Student: The target is a putative transcriptional regulator from Gammaproteobacteria: MSWDALRHCHSVYIFGVGSSGITALDMKHKLMRIGLRGDAVSNNHFMYMQATLLKAGDVAMGVSHSGTSPETVHSLRLARQAGATTVAITHNLGSPLCEEGRFFA

The starting binder is a nanobody, numbered sequentially along its chain: QVKLEESGGGLVQAGRSLRLSCAASEHLSRFKLLGWFRQAPGKERESVAVIDTGDGSTSYADSVKGRFTISRDNAKKTLYLQMNSLKPEDTAVYYCAALRYDGDFSMSWGQGTQVTVSS

This is the structural model for those sequences.
């Protein structure tokens, strides 16, 4: 999924904790510059809750360097179950995060 | 199956306080997370405050930190939101929400209670 392909979604939410939370915020700022609606969520309670509010037409991106951060993996699973298109952003193809979303390096 | 019923909403002047209650049909320990959400006209529903039933940890939206407090009374099966120093931008329908985890995640919602803050 390219950045240009995201222009047709309703909104984009980016989940990440710790240093991946900083990455998520950077991605939010880049999305805002191209006019996309969305937010970055780095608090685990809010990640779970936000994920359950998503729907078809929304995109959820999970950011985890290892691909194993439980909060991020669980949030991406919740987003997928809610009907959102899910994307895994990680250095580790084959990690648990990639089971919940399409890999994108 | 799980029922959540909010109460305590109303019209209040800016700077005043209001306490919302959410009565649950089950013991609160049956849920992983309990929370309050709000939705203002023309806006998306947003998380306001969340409490973890296991360790008691809490999280707040930046816009309400220091003004709102989430708490619970397990004996009464009731979740609370104490809202101090209310502002007109706090005007919204407030929803109680409970996230269950028993192998799969499921969310239950209340019907909402209106809070209107006048200047």
């Amino acid at each position: 999924m390219s950045w240009d392909a995201l222009r047709h979604c309703h909104s984009v939410y980016i989940f990440g904790v710790g240093s991946s939370g900083i990455t998520a915020l950077d991605m939010k700022h880049k999305l805002m510059r191209i006019g996309l609606r969305g937010d970055a969520v780095s608090n685990n309670h809010f990640m779970y809750m936000q994920a359950t509010l998503l729907k078809a037409g929304d995109v959820a991106m999970g950011v985890s360097h290892s691909g194993t951060s439980p909060e991020t993996v669980h949030s991406l699973r919740l987003a997928r179950q809610a009907g959102a298109t899910t994307v895994a952003i990680t250095h580790n193809l084959g990690s648990p995060l990639c089971e919940e979303g399409r890999f994108f390096a | 199956q799980v029922k959540l019923e909010e109460s305590g909403g109303g019209l209040v002047q800016a700077g005043r306080s209001l306490r919302l209650s959410c009565a649950a049909s089950e013991h609160l320990s049956r849920f992983k997370l309990l929370g309050w959400f709000r939705q203002a006209p023309g806006k998306e529903r947003e998380s306001v405050a969340v409490i973890d039933t296991g360790d008691g940890s809490t999280s707040y939206a930046d816009s309400v930190k220091g003004r709102f407090t989430i708490s619970r009374d397990n004996a009464k099966k009731t979740l609370y939101l104490q809202m101090n120093s209310l502002k007109p931008e706090d005007t919204a329908v407030y929803y109680c929400a409970a996230l269950r985890y028993d192998g799969d995640f499921s969310m239950s919602w209340g019907q909402g209670t209106q809070v209107t803050v006048s200047s």

Where does it sit?

Tutor: On a mostly helical patch, where the target offers His45, Phe46, Tyr48, Met49, Thr52, Leu53, His74 and Leu78, with Asn43 in a loop. No binder here has been made or tested; structures and binding effects alike are predictions.

Student: The first mutant changes binder leucine 33 to valine in CDR1 and valine 50 to tyrosine in CDR2. Both touch target His45 and Met49; Leu33 also meets Tyr48, and Val50 meets Phe46. Is it predicted to bind less well than the start?

Tutor: No, better, and it becomes the running best. The binder shifts, with both new residues against target Phe46 and Met49, and Val33 also against His45. Binder Lys32 reaches target His45, Glu44 forms a salt bridge to Lys55, and Asp52 hydrogen-bonds to Asn43, while serines 47, 57 and 59 lose contacts. A ring plausibly suits this hydrophobic patch, but the credit cannot be divided.

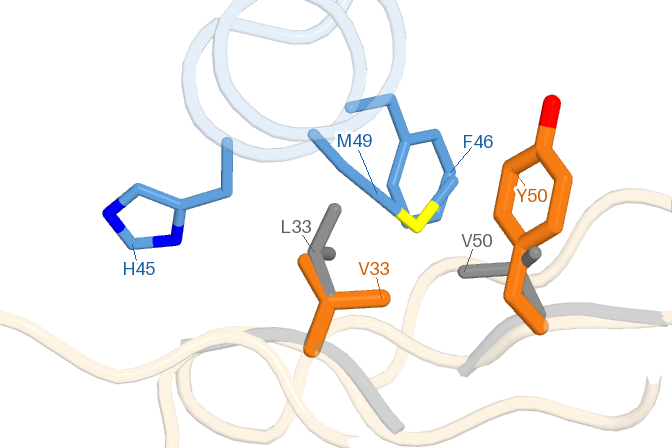
Leucine 33 to valine and valine 50 to tyrosine near target His45, Phe46 and Met49, with the old binder overlaid on the new pose, old side chains gray, new ones orange and target residues blue. Throughout, dashed lines are the polar contacts of just the one model drawn; the discussion ignores those that don't recur across predictions.

Student: Binder Ser59, in CDR2, rests on target Phe46. What does serine 59 to tyrosine do to the modelled complex?

Tutor: It strengthens it, and is kept. Tyr59 only grazes target Asp39 and Phe46, so contacts do not explain the gain.

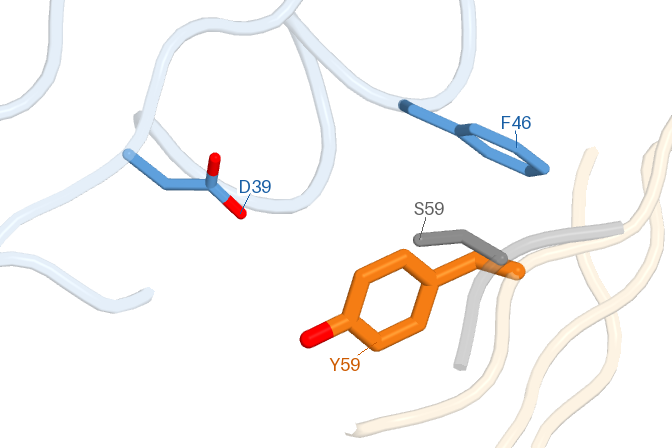
Serine 59 to tyrosine, with target Asp39 and Phe46.

Student: In CDR1, Lys32 touches target His45, and Val33 touches His45, Phe46 and Met49. With lysine 32 to arginine and valine 33 to leucine, how does predicted binding compare?

Tutor: It is far weaker than for the running best, with no reliable pose. Two larger side chains may crowd the shifted interface, though either could be responsible.

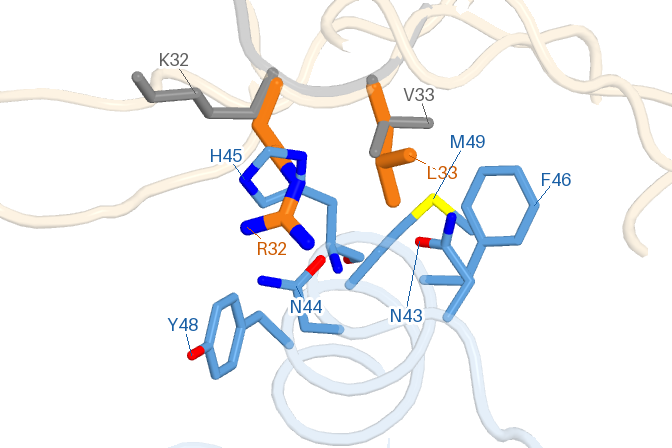
Lysine 32 to arginine and valine 33 to leucine, overlaid on the earlier pose near target His45, Phe46 and Met49.

Student: Tyr59 brushes target Asp39 and Phe46, while Phe105, in CDR3, lies against Tyr48, His74 and Leu78. Is tyrosine 59 to serine with phenylalanine 105 to leucine predicted to outperform the running best?

Tutor: No, it underperforms badly and finds no convincing placement. An earlier design docks with Ser59, so I suspect the lost ring at 105, though that change is not isolated.

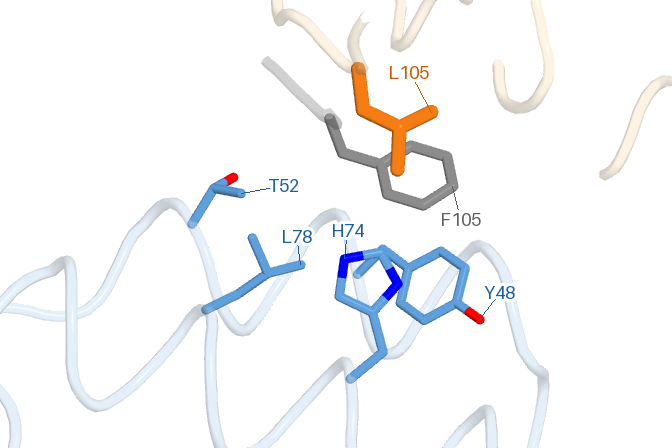
Phenylalanine 105 to leucine, with target Tyr48, Thr52, His74 and Leu78.

Student: Take lysine 32 to asparagine alone, at the contact with target His45. Is it expected to bind less well?

Tutor: Yes, much less well. Asn32 still meets His45; binder Leu99 gains target Tyr48, and binder Ser57 loses Phe46. These small differences hardly account for the drop.

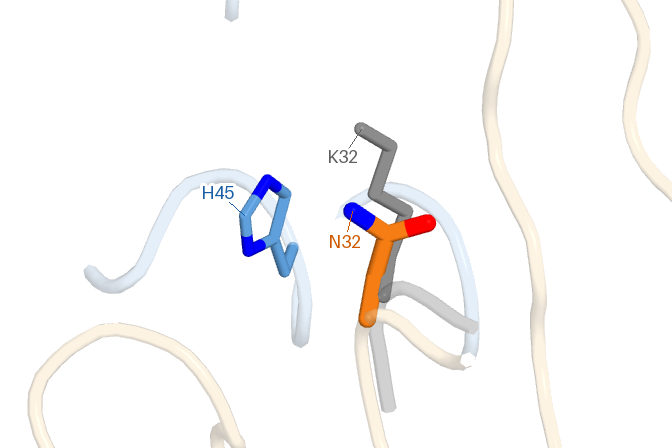
Lysine 32 to asparagine, with target His45.

Student: Ser57, in CDR2, touches target Phe46, and Leu99, in CDR3, touches Met49. What do serine 57 to aspartate and leucine 99 to isoleucine do to the predicted complex?

Tutor: They weaken it greatly, leaving the pose uncertain. A charge beside Phe46 could be costly, as could a different shape against Met49.

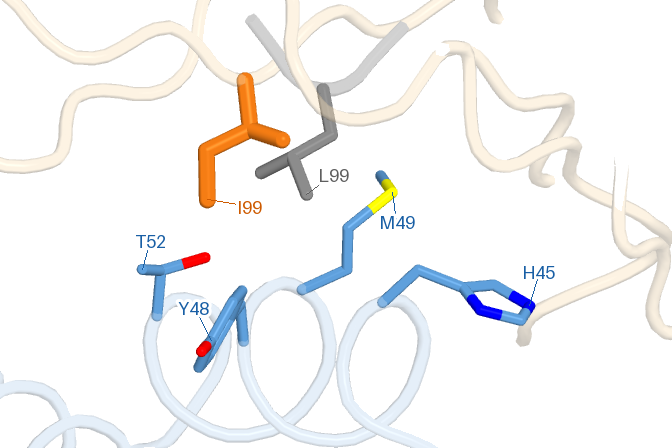
Leucine 99 to isoleucine, with target His45, Tyr48, Met49 and Thr52.

Student: And with only leucine 99 to isoleucine, at that contact with target Met49, how does it bind?

Tutor: Far more weakly than the running best, by prediction, again without a dependable pose. So this change suffices, and the aspartate's effect remains unknown. Isoleucine is similarly hydrophobic but branches nearer the backbone, suggesting that shape matters here.

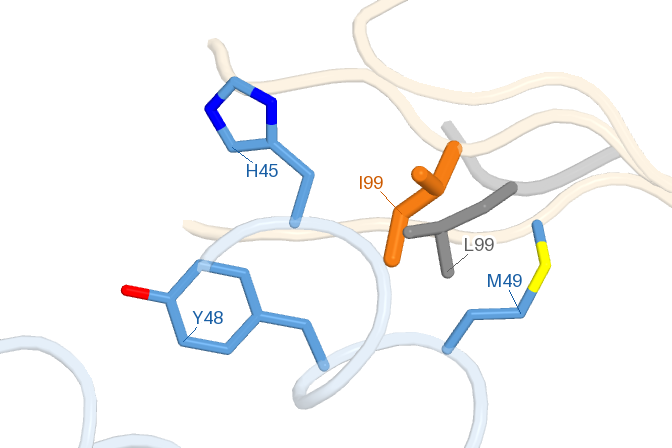
Leucine 99 to isoleucine alone, with target His45, Tyr48 and Met49.

Student: Lys32 touches target His45, and Phe105 touches Tyr48, His74 and Leu78. Does lysine 32 to serine with phenylalanine 105 to tyrosine outperform the running best?

Tutor: Yes, it is predicted to, and both changes carry forward. Each keeps its partners, and binder Leu99 gains target Tyr48. Tyrosine preserves the ring and adds a hydroxyl that may suit the partly polar surroundings, but neither change can claim the gain alone. Evidently position 32 does not require a positive charge.

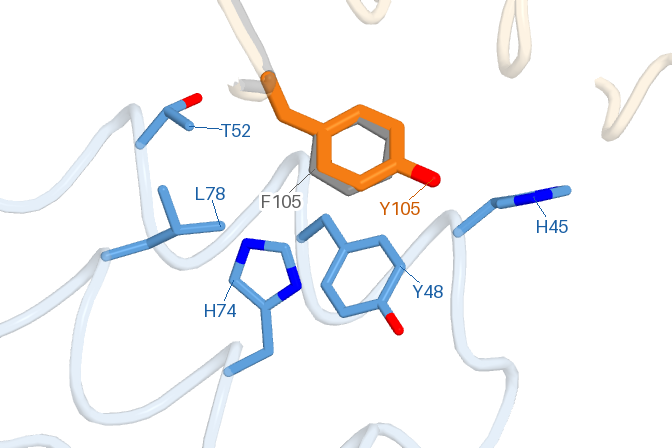
Phenylalanine 105 to tyrosine, with target Tyr48, His74 and Leu78.

Student: Val33 nestles against target His45, Phe46 and Met49. Does valine 33 to histidine bind less well in the model?

Tutor: Yes, far less well, with no trustworthy pose. A polar ring is probably too bulky for this snug spot, consistent with the earlier mutant carrying leucine there.

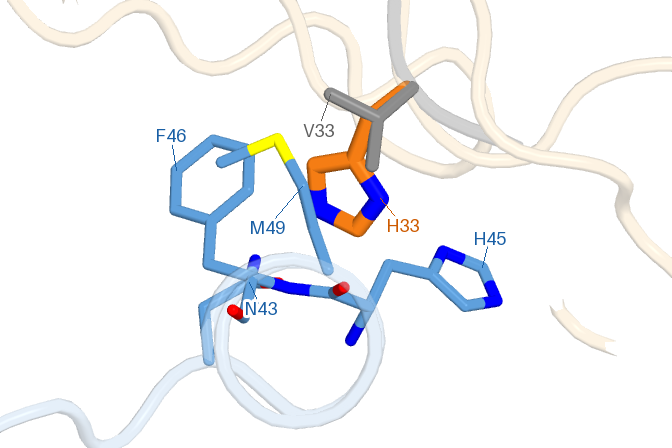
Valine 33 to histidine, overlaid on the earlier pose near target Asn43, His45, Phe46 and Met49.

Student: Tyr50 presses on target Phe46 and Met49, and Tyr59 skims Asp39 and Phe46. What do tyrosine 50 to phenylalanine and tyrosine 59 to phenylalanine do to the complex?

Tutor: They weaken it sharply in the prediction. Phe50 keeps both partners and Phe59 settles against target Phe46, while binder Ser57 loses it. Only two hydroxyls are gone, so at least one seems to matter, though the contacts do not show why.

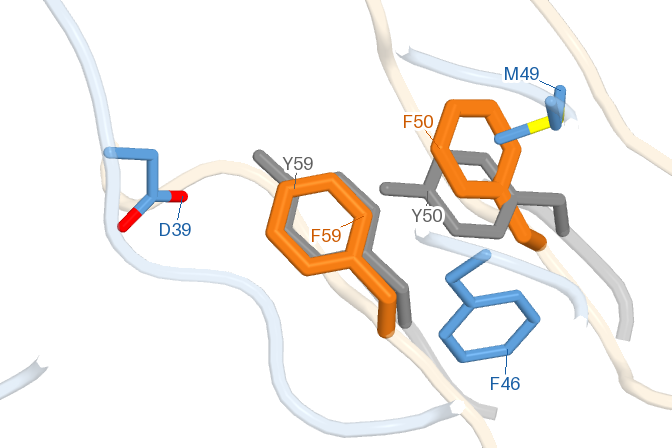
Tyrosines 50 and 59 to phenylalanine, with target Asp39, Phe46 and Met49.

Student: How does tyrosine 50 to glycine bind, changing the residue over target Phe46 and Met49?

Tutor: It is computed to bind much more weakly, and no clear pose emerges. Glycine presumably leaves a hollow where the ring covers those hydrophobic side chains.

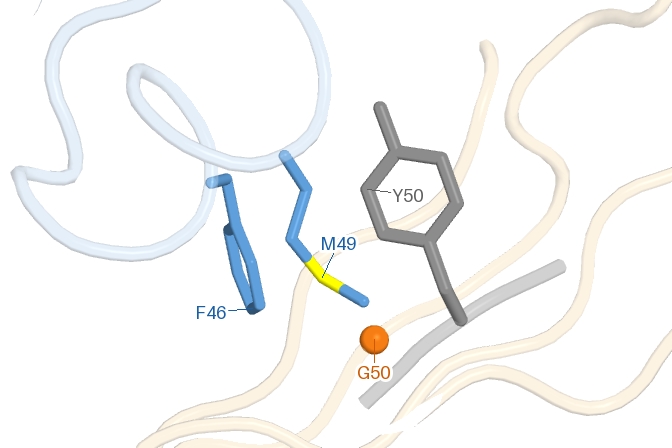
Tyrosine 50 to glycine, with target Phe46 and Met49.

Student: Consider tyrosine 50 to glutamine, at that same contact, with threonine 58 to serine, a CDR2 position just grazing target Phe46. Does it outperform the running best?

Tutor: No, it is predicted to fall far short. Both positions keep their contacts, while binder Tyr59 takes over from Ser57 against target Phe46. A flexible amide is probably a poor substitute for the ring, although Ser58 may contribute.

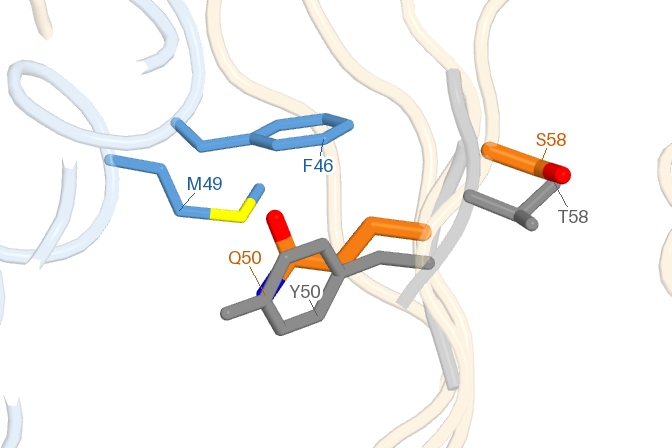
Tyrosine 50 to glutamine and threonine 58 to serine, with target Phe46 and Met49.

Student: Ser57 leans on target Phe46. Is serine 57 to threonine expected to bind less well?

Tutor: No, about as well, so the running best stands. Thr57 keeps the contact, and its extra methyl apparently fits without adding much.

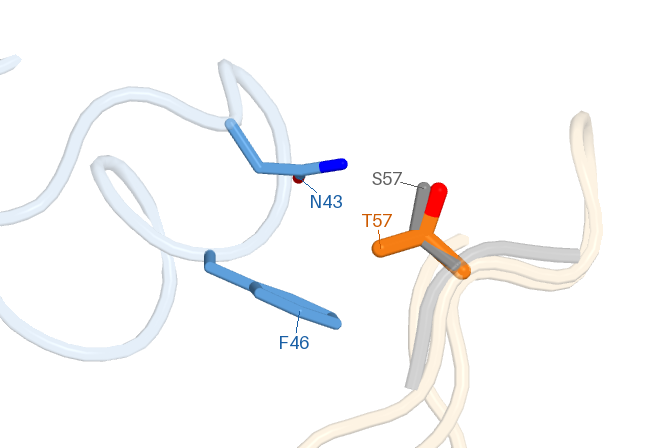
Serine 57 to threonine, with target Asn43 and Phe46.

Student: In CDR2, Asp52 hydrogen-bonds to target Asn43 and His45 and rests against His45 and Phe46; Asp55 hardly reaches Asn43. What do aspartate 52 to glycine and aspartate 55 to alanine do to predicted strength?

Tutor: They reduce it severely, and the placement becomes unreliable. Losing Asp52's hydrogen bonds is the likelier cause, though the changes come together.

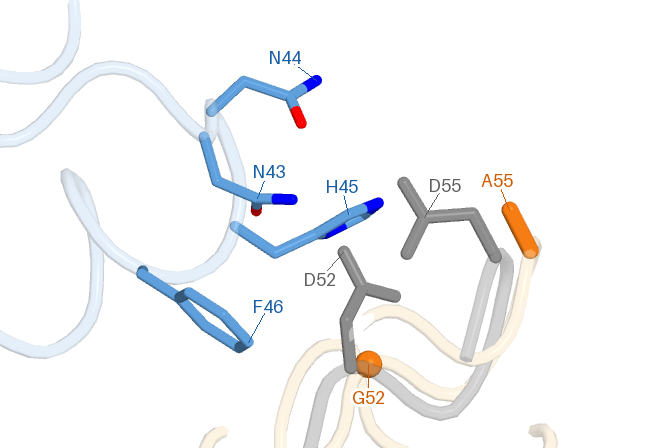
Aspartate 52 to glycine and aspartate 55 to alanine, with target Asn43, Asn44, His45 and Phe46.

Student: Asp55 brushes target Asn43, and Tyr59 brushes Asp39 and Phe46. How does aspartate 55 to asparagine with tyrosine 59 to phenylalanine bind?

Tutor: Much as the running best does, by prediction, and it is not adopted. Both contacts stay faint. The charge at 55 and hydroxyl at 59 look dispensable, which points toward position 50 in the double phenylalanine mutant.

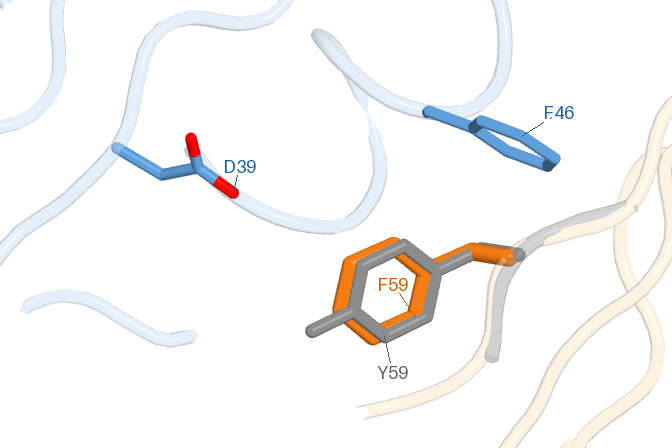
Tyrosine 59 to phenylalanine, with target Asp39 and Phe46.

Student: Tyr50 covers target Phe46 and Met49, and Leu99 meets Tyr48 and Met49. Is tyrosine 50 to arginine with leucine 99 to arginine predicted to outperform the running best?

Tutor: No, it does far worse, without a credible pose. Burying two long, charged side chains around Met49 is probably costly.

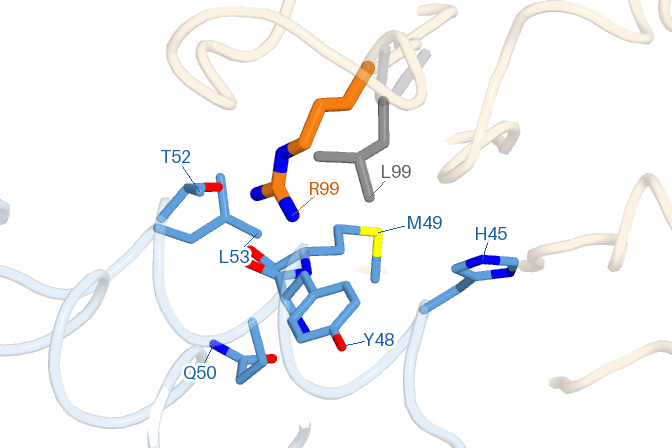
Leucine 99 to arginine, overlaid on the earlier pose near target Tyr48, Met49 and Thr52.

Student: Now take tyrosine 50 to tryptophan, over target Phe46 and Met49, with aspartate 104 to leucine, a CDR3 position that hydrogen-bonds to target His74. Does it bind less well in the model?

Tutor: Yes, far less well. Trp50 additionally reaches target Gln50 and Leu53, but Leu104 makes no lasting contact, and binder Tyr59 replaces Ser57 against Phe46. The lost hydrogen bond, the larger ring or both may be responsible.

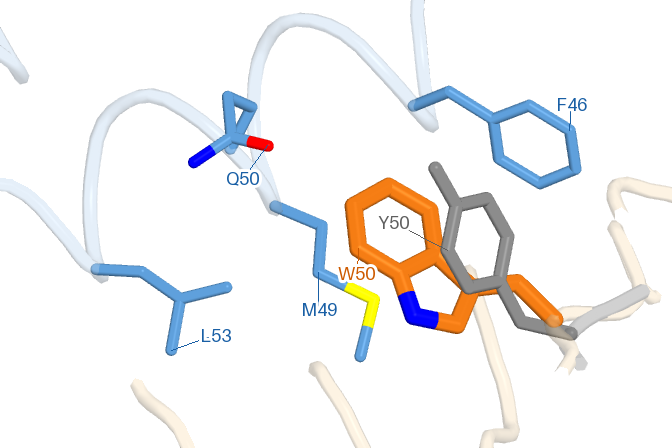
Tyrosine 50 to tryptophan, with target Phe46, Met49, Gln50 and Leu53.

Student: Which design is best overall?

Tutor: The one carrying Ser32, Val33, Tyr50, Tyr59 and Tyr105. It is predicted to bind far better than the start, with a confidently modelled interface: QVKLEESGGGLVQAGRSLRLSCAASEHLSRFSVLGWFRQAPGKERESVAYIDTGDGSTYYADSVKGRFTISRDNAKKTLYLQMNSLKPEDTAVYYCAALRYDGDYSMSWGQGTQVTVSS

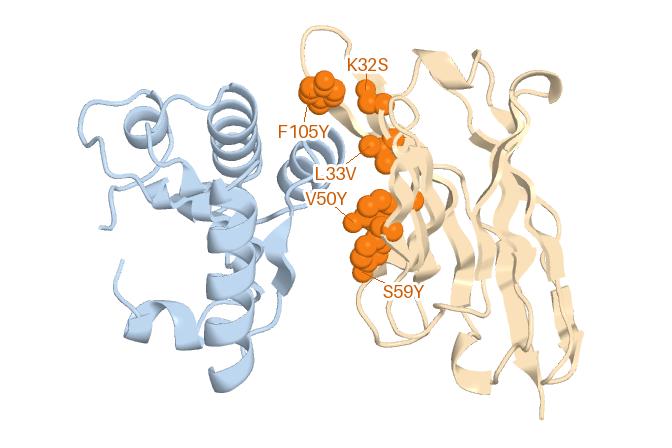
The final complex, with the target pale blue, the binder pale orange and side chains differing from the start as orange spheres.

Student: So what does this target want from a binder?

Tutor: The predictions favor closely fitted cover for target Phe46 and Met49: compact valine at binder position 33, tyrosine at 50 and leucine at 99. Framework Phe37 and Trp109, with CDR3 Met107, extend that cover across target Met49 and Leu53. They also favor an aromatic ring at 105 against target Tyr48, His74 and Leu78.

Around this core, the favored design has polar anchors: binder Asp52 to target Asn43 and His45, Asp104 to His74, and Glu44 to His10 and Lys55. Serine at 32 works alongside Tyr105, position 57 accepts serine or threonine, and 59 appears to suit either tyrosine or phenylalanine.

The predictions argue against extra bulk at 33, isoleucine at 99, asparagine at 32, charges beside target Met49, and replacing Tyr50 or the anchoring aspartates, although several of these warnings rest on paired changes.